# Redesigning a nanobody against a coil containing protein

Our target was a coil containing protein from unclassified Caudoviricetes, possibly just one domain of it: MTKLYRSHKLALATPMNRIDYNIYRGWELPSNENGSDEGYLVEYLDSGEPNHPEHKGYISWSPKGVFDSGHSEEREDLKGRLIKESECLEDKINNLGIMLNKGKPDFIDTKHWELMVNQHVYMFSYHEILIKRIKLLS

Our starting binder was this nanobody: QVQLVETGGGLVQPGGSLKLSCAASGSTISDDIVGWYRQAPGKQRELVATMPSSGTIYSEDSVKGRFTISRDNAKNTVYLQMNSLKPEDTAVYYCNAADISYGVRLYWGQGTQVTVSS

Computed backbone of the complex, before any changes:
């Protein structure tokens, strides 16, 4: 039975279009692929056997849209981590708000809906605090 | 920047009625999720009623059938009609508006006191 999973692996990514990655691997670009497609050379340090002598991890190529939809930049400093946290929270606030704005569906009981409405308000408060913390580090 | 101002609070006898108004200025709230909350002394603020821009009105069980949230988008105003008031409804009532269309902003009014006493 097929089940939904979310990946949590770290990846190194270097901007590289499709043709440049194929050249890097010593491969010929398949005739049905567009060499100018934007993307990344992606390296997984904790997944699979290395497959290129210049890399410690497993490398592959990913289209830019596919990679960006599933990954976000890992930041090393406190301010950077807070900025990323606030951006992620902002997306969650917007997504929950869109759902709330459509009204309660029949399969959600009223008590659960009340918790979702309250959760949304608390998420705004959390976001406000993150913004204030970021401002203090600026 | 949206500014919310509540009016209509006051002293009322048990069984009485009040209609609270929350006038918005600075931007329209017609697409916002709007709500009324209340906070009694020594208690946490609690949801009373909420109204998405589309969809079903929600009212907290203790006020269901007695309080009705509504909005008039032409006047940029949210209302709370409060009927059959009880002493336990005594609280400061706050309106809010959540703007999720561009950026993340939650606006609160400063509140209006409702006191229900014999």
């Amino acid at each position: 039975m097929t089940k939904l999973y979310r990946s949590h692996k770290l990846a190194l990514a270097t901007p590289m279009n499709r043709i440049d990655y194929n050249i890097y691997r010593g491969w010929e670009l398949p005739s049905n692929e567009n060499g100018s497609d934007e993307g990344y050379l992606v390296e997984y340090l904790d997944s699979g056997e290395p497959n290129h002598p210049e890399h410690k991890g497993y490398i592959s190529w990913s289209p830019k849209g596919v990679f960006d939809s599933g990954h976000s930049e890992e930041r090393e400093d406190l301010k950077g981590r807070l900025i990323k946290e606030s951006e992620c929270l902002e997306d969650k606030i917007n997504n929950l708000g869109i759902m709330l704005n459509k009204g309660k569906p029949d399969f959600i009981d009223t008590k659960h809906w009340e918790l979702m409405v309250n959760q949304h308000v608390y998420m705004f408060s959390y976001h406000e605090i993150l913004i204030k913390r970021i401002k203090l580090l600026s | 920047q949206v500014q919310l101002v509540e009016t209509g609070g006051g002293l009322v006898q048990p069984g009485g009625s009040l209609k609270l108004s929350c006038a918005a200025s600075g931007s329209t709230i017609s697409d916002d999720i709007v709500g009324w909350y209340r906070q009694a002394p020594g208690k946490q603020r609690e949801l009373v009623a909420t109204m998405p821009s589309s969809g079903t009105i929600y009212s907290e069980d203790s006020v269901k059938g007695r309080f009705t949230i509504s909005r008039d988008n032409a006047k940029n105003t949210v209302y709370l009609q409060m009927n059959s008031l009880k002493p336990e409804d005594t609280a400061v009532y706050y309106c809010n508006a959540a703007d999720i269309s561009y950026g993340v902003r939650l606006y609160w009014g400063q509140g209006t006191q409702v006191t229900v006493s014999s």

Residues are numbered sequentially along each chain, without an antibody numbering scheme. Nothing here was measured: every structure and every effect was predicted.

The site was a largely helical surface. From the binder's first recognition loop, CDR1, Ile33 lay against target Gly97, Leu100 and Asn101. CDR2 hydrogen-bonded to target Asn101 and Glu114, while CDR3 and the framework covered a hydrophobic stretch that included target Val117, Val121 and Phe124. Each design was made by changing the best binder so far, which we will call the parent.

## Ile100Val

According to the prediction, Ile100Val made the binder no better or worse at holding the target. In CDR3, the isoleucine had touched target Gly97 and Ile98. Valine, one carbon smaller, kept only Gly97. Apparently the contact with Ile98 was worth little in this setting, and the parent stayed.

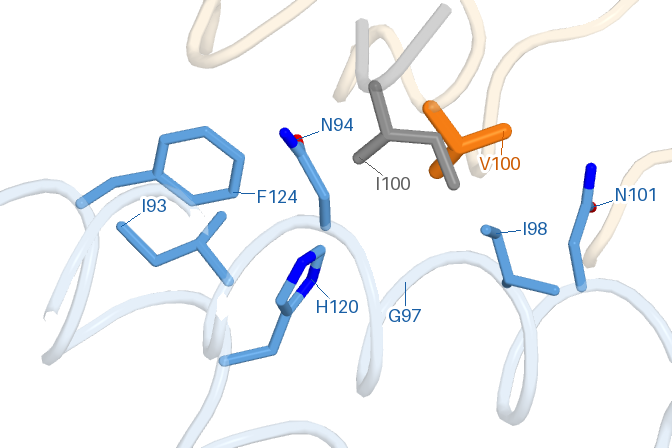
Ile100Val, with the binder's old side chain in gray, its new one in orange, and target residues including Gly97 and Ile98 in blue. Throughout, dashed lines are the polar contacts of just the one model drawn; a bond that most other predictions lack is treated as absent in the text.

## Ile33Gln

Against the target, the Ile33Gln variant was predicted to perform far worse than the parent. Isoleucine had offered a nonpolar surface to target Gly97, Leu100 and Asn101; with glutamine, the binder could not be placed reliably. A glycine leaves a shallow hollow on a helix, and a flexible, polar amide was plausibly a poor filler for it. The change was dropped.

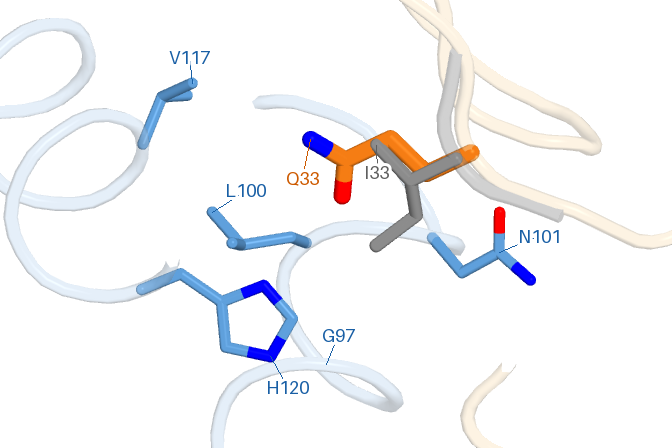
Ile33Gln laid onto the parent's pose, beside target Gly97, Leu100 and Asn101.

## Ile33Gln and Tyr58His

With Ile33Gln and Tyr58His, the binder's modelled hold loosened greatly. In CDR2, Tyr58 had rested against target Thr110, Trp113 and Glu114 and hydrogen-bonded to that glutamate. Histidine has a shorter reach, but no dependable pose emerged to show what it did. Since Ile33Gln alone had caused a large loss, we learned only that the histidine did not rescue it.

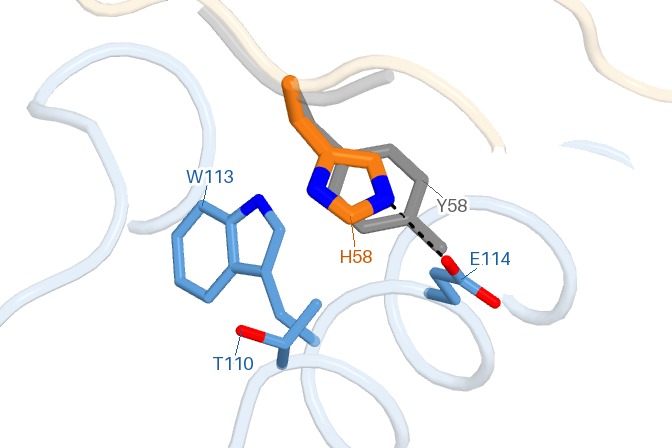
Tyr58His near target Thr110, Trp113 and Glu114.

## Ile33Ala

Upon Ile33Ala, the complex was predicted to form far less readily, and its arrangement became uncertain. Alanine brought no polar group; it simply removed most of the side chain that had met target Gly97, Leu100 and Asn101. Taken with the glutamine result, this suggested that the position needed both bulk and hydrophobic character. Isoleucine stayed.

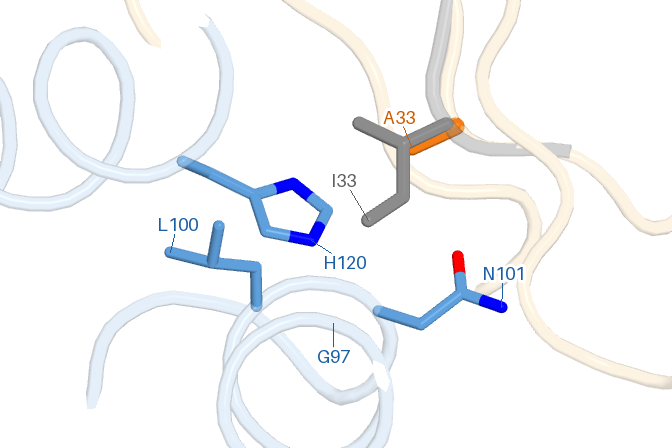
Ile33Ala laid onto the parent's pose, with target Gly97, Leu100, Asn101 and His120.

## Ser53Arg, Tyr58Arg and Val104Ile

In silico, Ser53Arg, Tyr58Arg and Val104Ile together sharply lowered the expected affinity. The binder's Ser53 had hydrogen-bonded to target Asn101 through both backbone and side chain, Tyr58 had leaned on target Trp113, and Val104 in CDR3 had sat among target Glu90, Ile93, Phe124 and His127. No credible pose remained. Two long, charged arginines may have been hard to accommodate, although the larger isoleucine could also have contributed. None was kept.

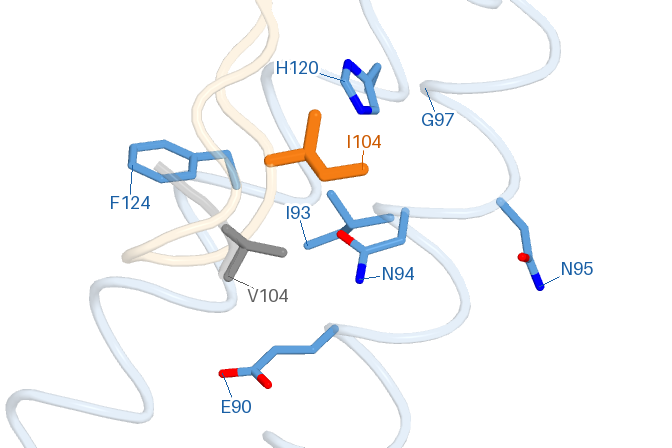
Val104Ile among target Glu90, Ile93, Asn94 and Phe124.

## Ile33Glu, Tyr58Lys and Arg105Met

Consider Ile33Glu, Tyr58Lys and Arg105Met. Relative to the parent, predicted affinity was greatly lowered, and the binder found no settled position. Its Arg105, in CDR3, had only grazed target Phe124. The other two changes put charges where isoleucine had met target Leu100 and tyrosine had met target Trp113. Stripping water from a charge is costly, which offered a likely explanation without singling out one change.

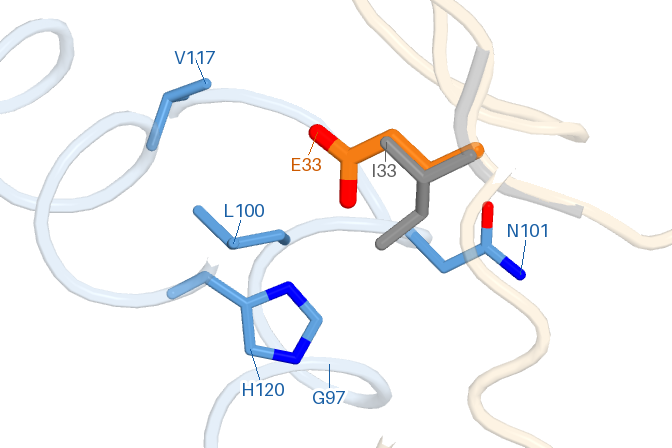
Ile33Glu laid onto the parent's pose, facing target Gly97, Leu100 and Asn101.

## Ile33Glu and Arg105Gln

The prediction was that Ile33Glu with Arg105Gln made the binder far worse at holding the target. This time the binder's Tyr58 was intact, yet the pose was again unreliable. Glutamate beside target Leu100 seemed a likelier cause than losing arginine's glancing contact with target Phe124, given the other results at position 33, but it was never tested alone. The starting nanobody remained the parent.

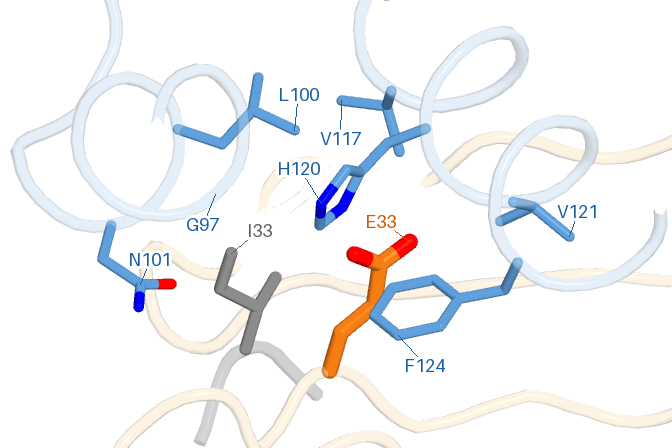
Ile33Glu with target Gly97, Leu100, Asn101 and nearby His120.

## Ile100Phe

The Ile100Phe variant performed better than the parent in the prediction. Where isoleucine had reached only target Gly97 and Ile98, phenylalanine also met Asn94, Asn101 and His120, and its backbone hydrogen-bonded to Asn94. Trimming this side chain to valine had mattered little, so the gain probably came from the ring covering surface that neither smaller residue reached. This design became the parent.

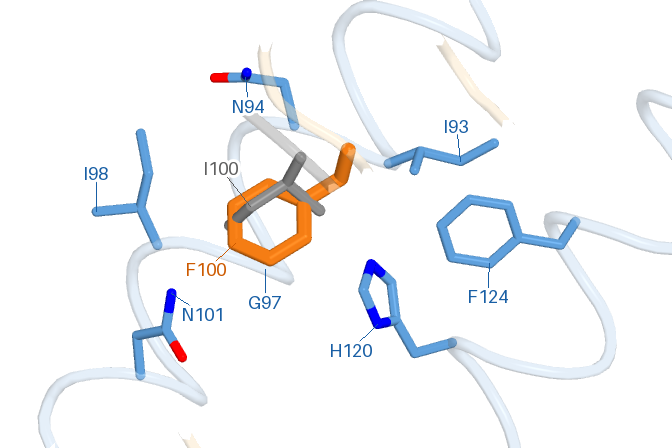
Ile100Phe among target Asn94, Gly97, Ile98, Asn101 and His120.

## Arg105Trp and Leu106Asp

With Arg105Trp and Leu106Asp, the computed hold on the target became far looser. In CDR3, Leu106 had nestled against target Val121 and Phe124, while Arg105 was peripheral. The variant gave no trustworthy structure. A carboxylate would be poorly matched to that greasy patch, though the bulky tryptophan might have interfered too. Both were discarded.

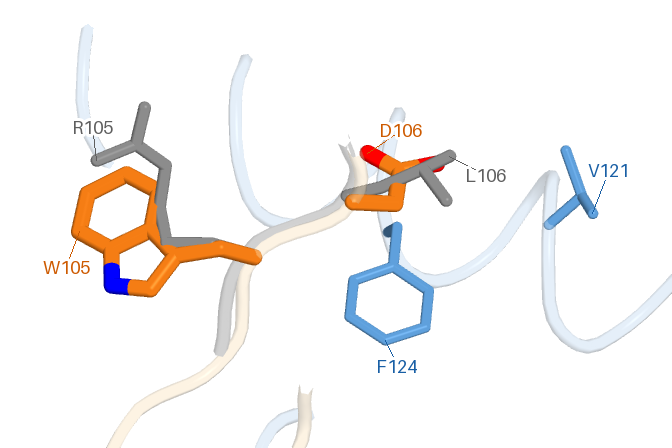
Arg105Trp and Leu106Asp beside target Val121 and Phe124.

## Pro52Leu and Tyr58Phe

After Pro52Leu and Tyr58Phe, the modelled complex formed far less readily. In CDR2, Pro52 had touched target Asn101, and Tyr58 had hydrogen-bonded to target Glu114. Phenylalanine lacks tyrosine's hydroxyl, and branched leucine may have fitted badly where proline had been. Without a reliable pose or separate changes, we could not distinguish these possibilities. The parent stood.

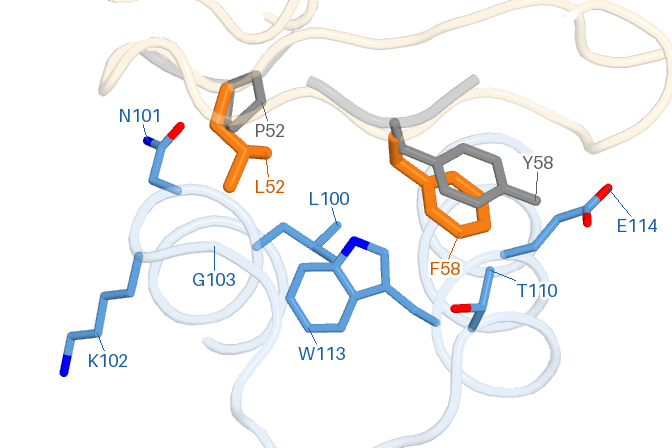
Pro52Leu and Tyr58Phe laid onto the parent's pose, near target Asn101, Trp113 and Glu114.

## Thr56His and Leu106Val

In silico, Thr56His with Leu106Val was expected to lower affinity greatly. Thr56 in CDR2 had only brushed target Gly103, whereas Leu106 had covered target Val121 and Phe124. The new contacts could not be established. Valine preserved the hydrophobic chemistry but perhaps lacked the reach; alternatively, histidine may have crowded CDR2. Neither change went forward.

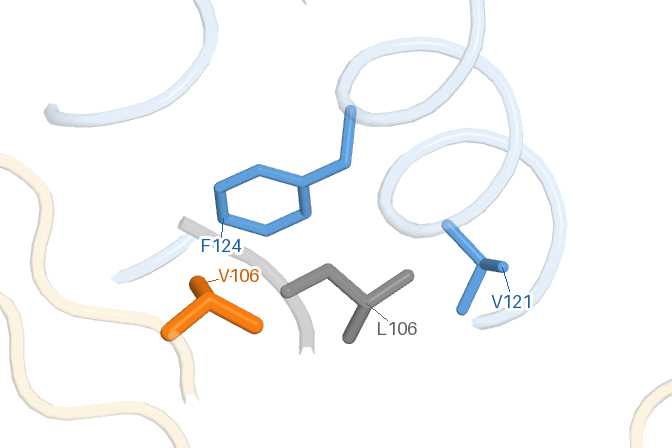
Leu106Val opposite target Val121 and Phe124.

## Pro52Tyr and Asp99Arg

Now consider Pro52Tyr and Asp99Arg. Relative to the parent, predicted affinity was raised. Proline had touched only target Asn101, but tyrosine reached Leu100, Val117 and His120 and hydrogen-bonded to the histidine. In CDR3, Asp99 had skimmed target Phe124, and the arginine made no lasting contact.

The binder also shifted. Its Ser54 gained hydrogen bonds to the backbone of target Leu100 and Asn101, its Leu47 moved from target Val117 to Val121, and its Ile33 left target Leu100 and Asn101. The contacts pointed toward the tyrosine, whose ring and hydroxyl offered what the earlier leucine could not, but an indirect effect of arginine remained possible. Both entered the new parent.

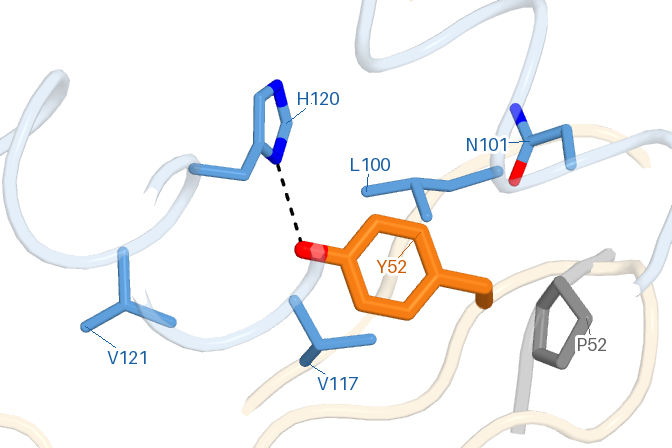
Pro52Tyr with target Leu100, Asn101, Val117 and His120.

## Ser53Ala, Phe100Val and Ser101Gly

According to the prediction, Ser53Ala, Phe100Val and Ser101Gly made the binder far better at holding the target. Alanine gave up serine's side-chain hydrogen bond to target Asn101, but kept the backbone bond and rested against that residue. The binder's Phe100, which by now contacted target Ile93, Asn94, Gly97 and Phe124, gave way to a valine touching Asn94 and Ile98.

Next door, Ser101 had scarcely reached target Asn94, whereas glycine formed a backbone hydrogen bond to it. The backbone of the binder's Asp31 also gained a bond to target Asn101. Smaller residues may have let the loops settle closer, so that the once useful ring was no longer needed. No single change could claim the credit, and all three were carried forward.

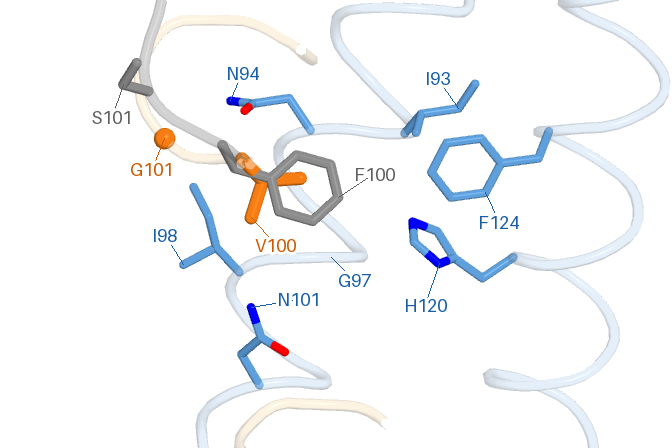
Phe100Val and Ser101Gly beside target Asn94, Gly97 and Ile98.

## Tyr52Asp, Gly101Ser and Tyr102Arg

Against the target, the variant with Tyr52Asp, Gly101Ser and Tyr102Arg was computed to perform far worse than the parent. Its pose was unresolved. The changes removed the ring that had met target Leu100 and His120, replaced the glycine bonded to target Asn94, and put a charge where CDR3's Tyr102 had lightly touched that asparagine. The first two looked the more damaging, though none was isolated. The parent was retained.

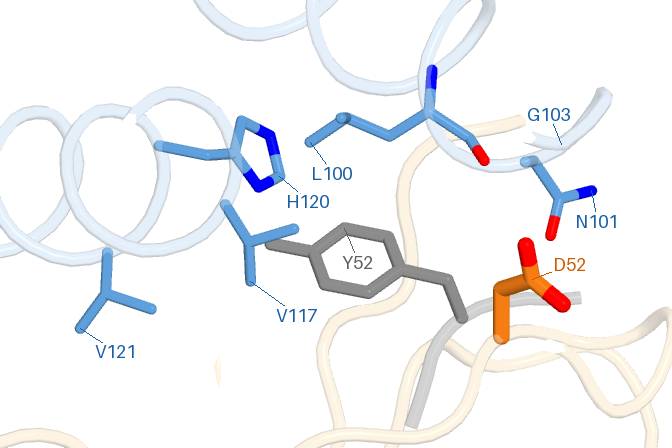
Tyr52Asp near target Leu100, Val117 and His120.

## Thr56Ser, Tyr58His and Gly101Asn

With Thr56Ser, Tyr58His and Gly101Asn, the predicted hold loosened. Serine preserved the hydrogen bond that Thr56 now made to target Trp113. The binder's Tyr58 had come to lie on target Val117 and Val121; histidine kept Val121 and bonded to target Asn118, while the binder's Tyr52 picked up Val117. Asparagine lost glycine's backbone bond and only skirted target Asn94 and Ile98. That loss, perhaps with the smaller ring at position 58, may have outweighed the gains, and the design was set aside.

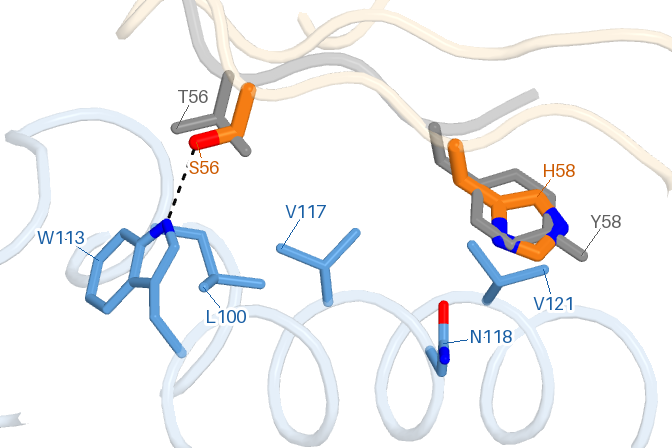
Thr56Ser and Tyr58His with target Trp113, Val117, Asn118 and Val121.

## The resulting design and the target's preferences

The best design carried Pro52Tyr, Ser53Ala, Asp99Arg, Ile100Val and Ser101Gly. It was predicted to be far better than the start, with a confidently modelled interface.

Its sequence was: QVQLVETGGGLVQPGGSLKLSCAASGSTISDDIVGWYRQAPGKQRELVATMYASGTIYSEDSVKGRFTISRDNAKNTVYLQMNSLKPEDTAVYYCNAARVGYGVRLYWGQGTQVTVSS

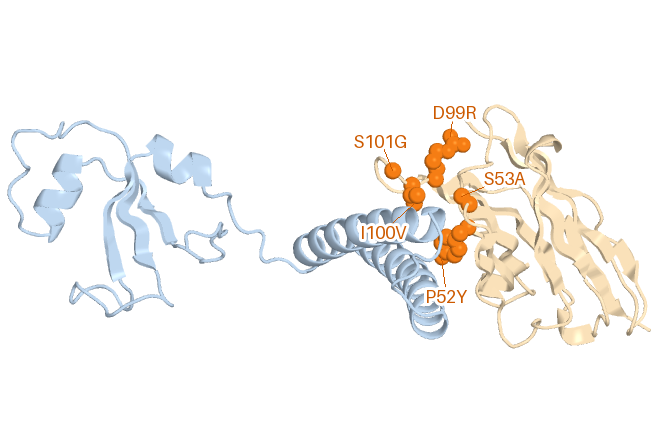
The final complex, with the target in pale blue, the binder in pale orange, and side chains that differ from the start as orange spheres.

So what did this target want? The predictions favored tyrosine at binder position 52, against target Leu100 and His120. They favored, as a set, alanine at 53, valine at 100 and glycine at 101, with the loop backbones hydrogen-bonding to target Asn101 and Asn94. Position 100 depended on context: phenylalanine helped in the starting loop, while valine was neutral alone yet belonged to the best combination.

Around these, the favored design kept nonpolar surfaces together: binder Leu47 and Tyr58 on target Val121, and binder Ala98 and Val104 on target Phe124. Polar contacts completed the interface, with binder Thr56 and Gln44 hydrogen-bonded to target Trp113 and Lys132, respectively, and binder Arg45 in a salt bridge with target Glu128.

The predictions argued against small or polar replacements for binder Ile33, at least in the starting pose. More tentatively, because these changes came in groups, they argued against charges at binder positions 52, 53, 58 and 106, against replacing Tyr58 or shortening Leu106, and against giving Gly101 a side chain.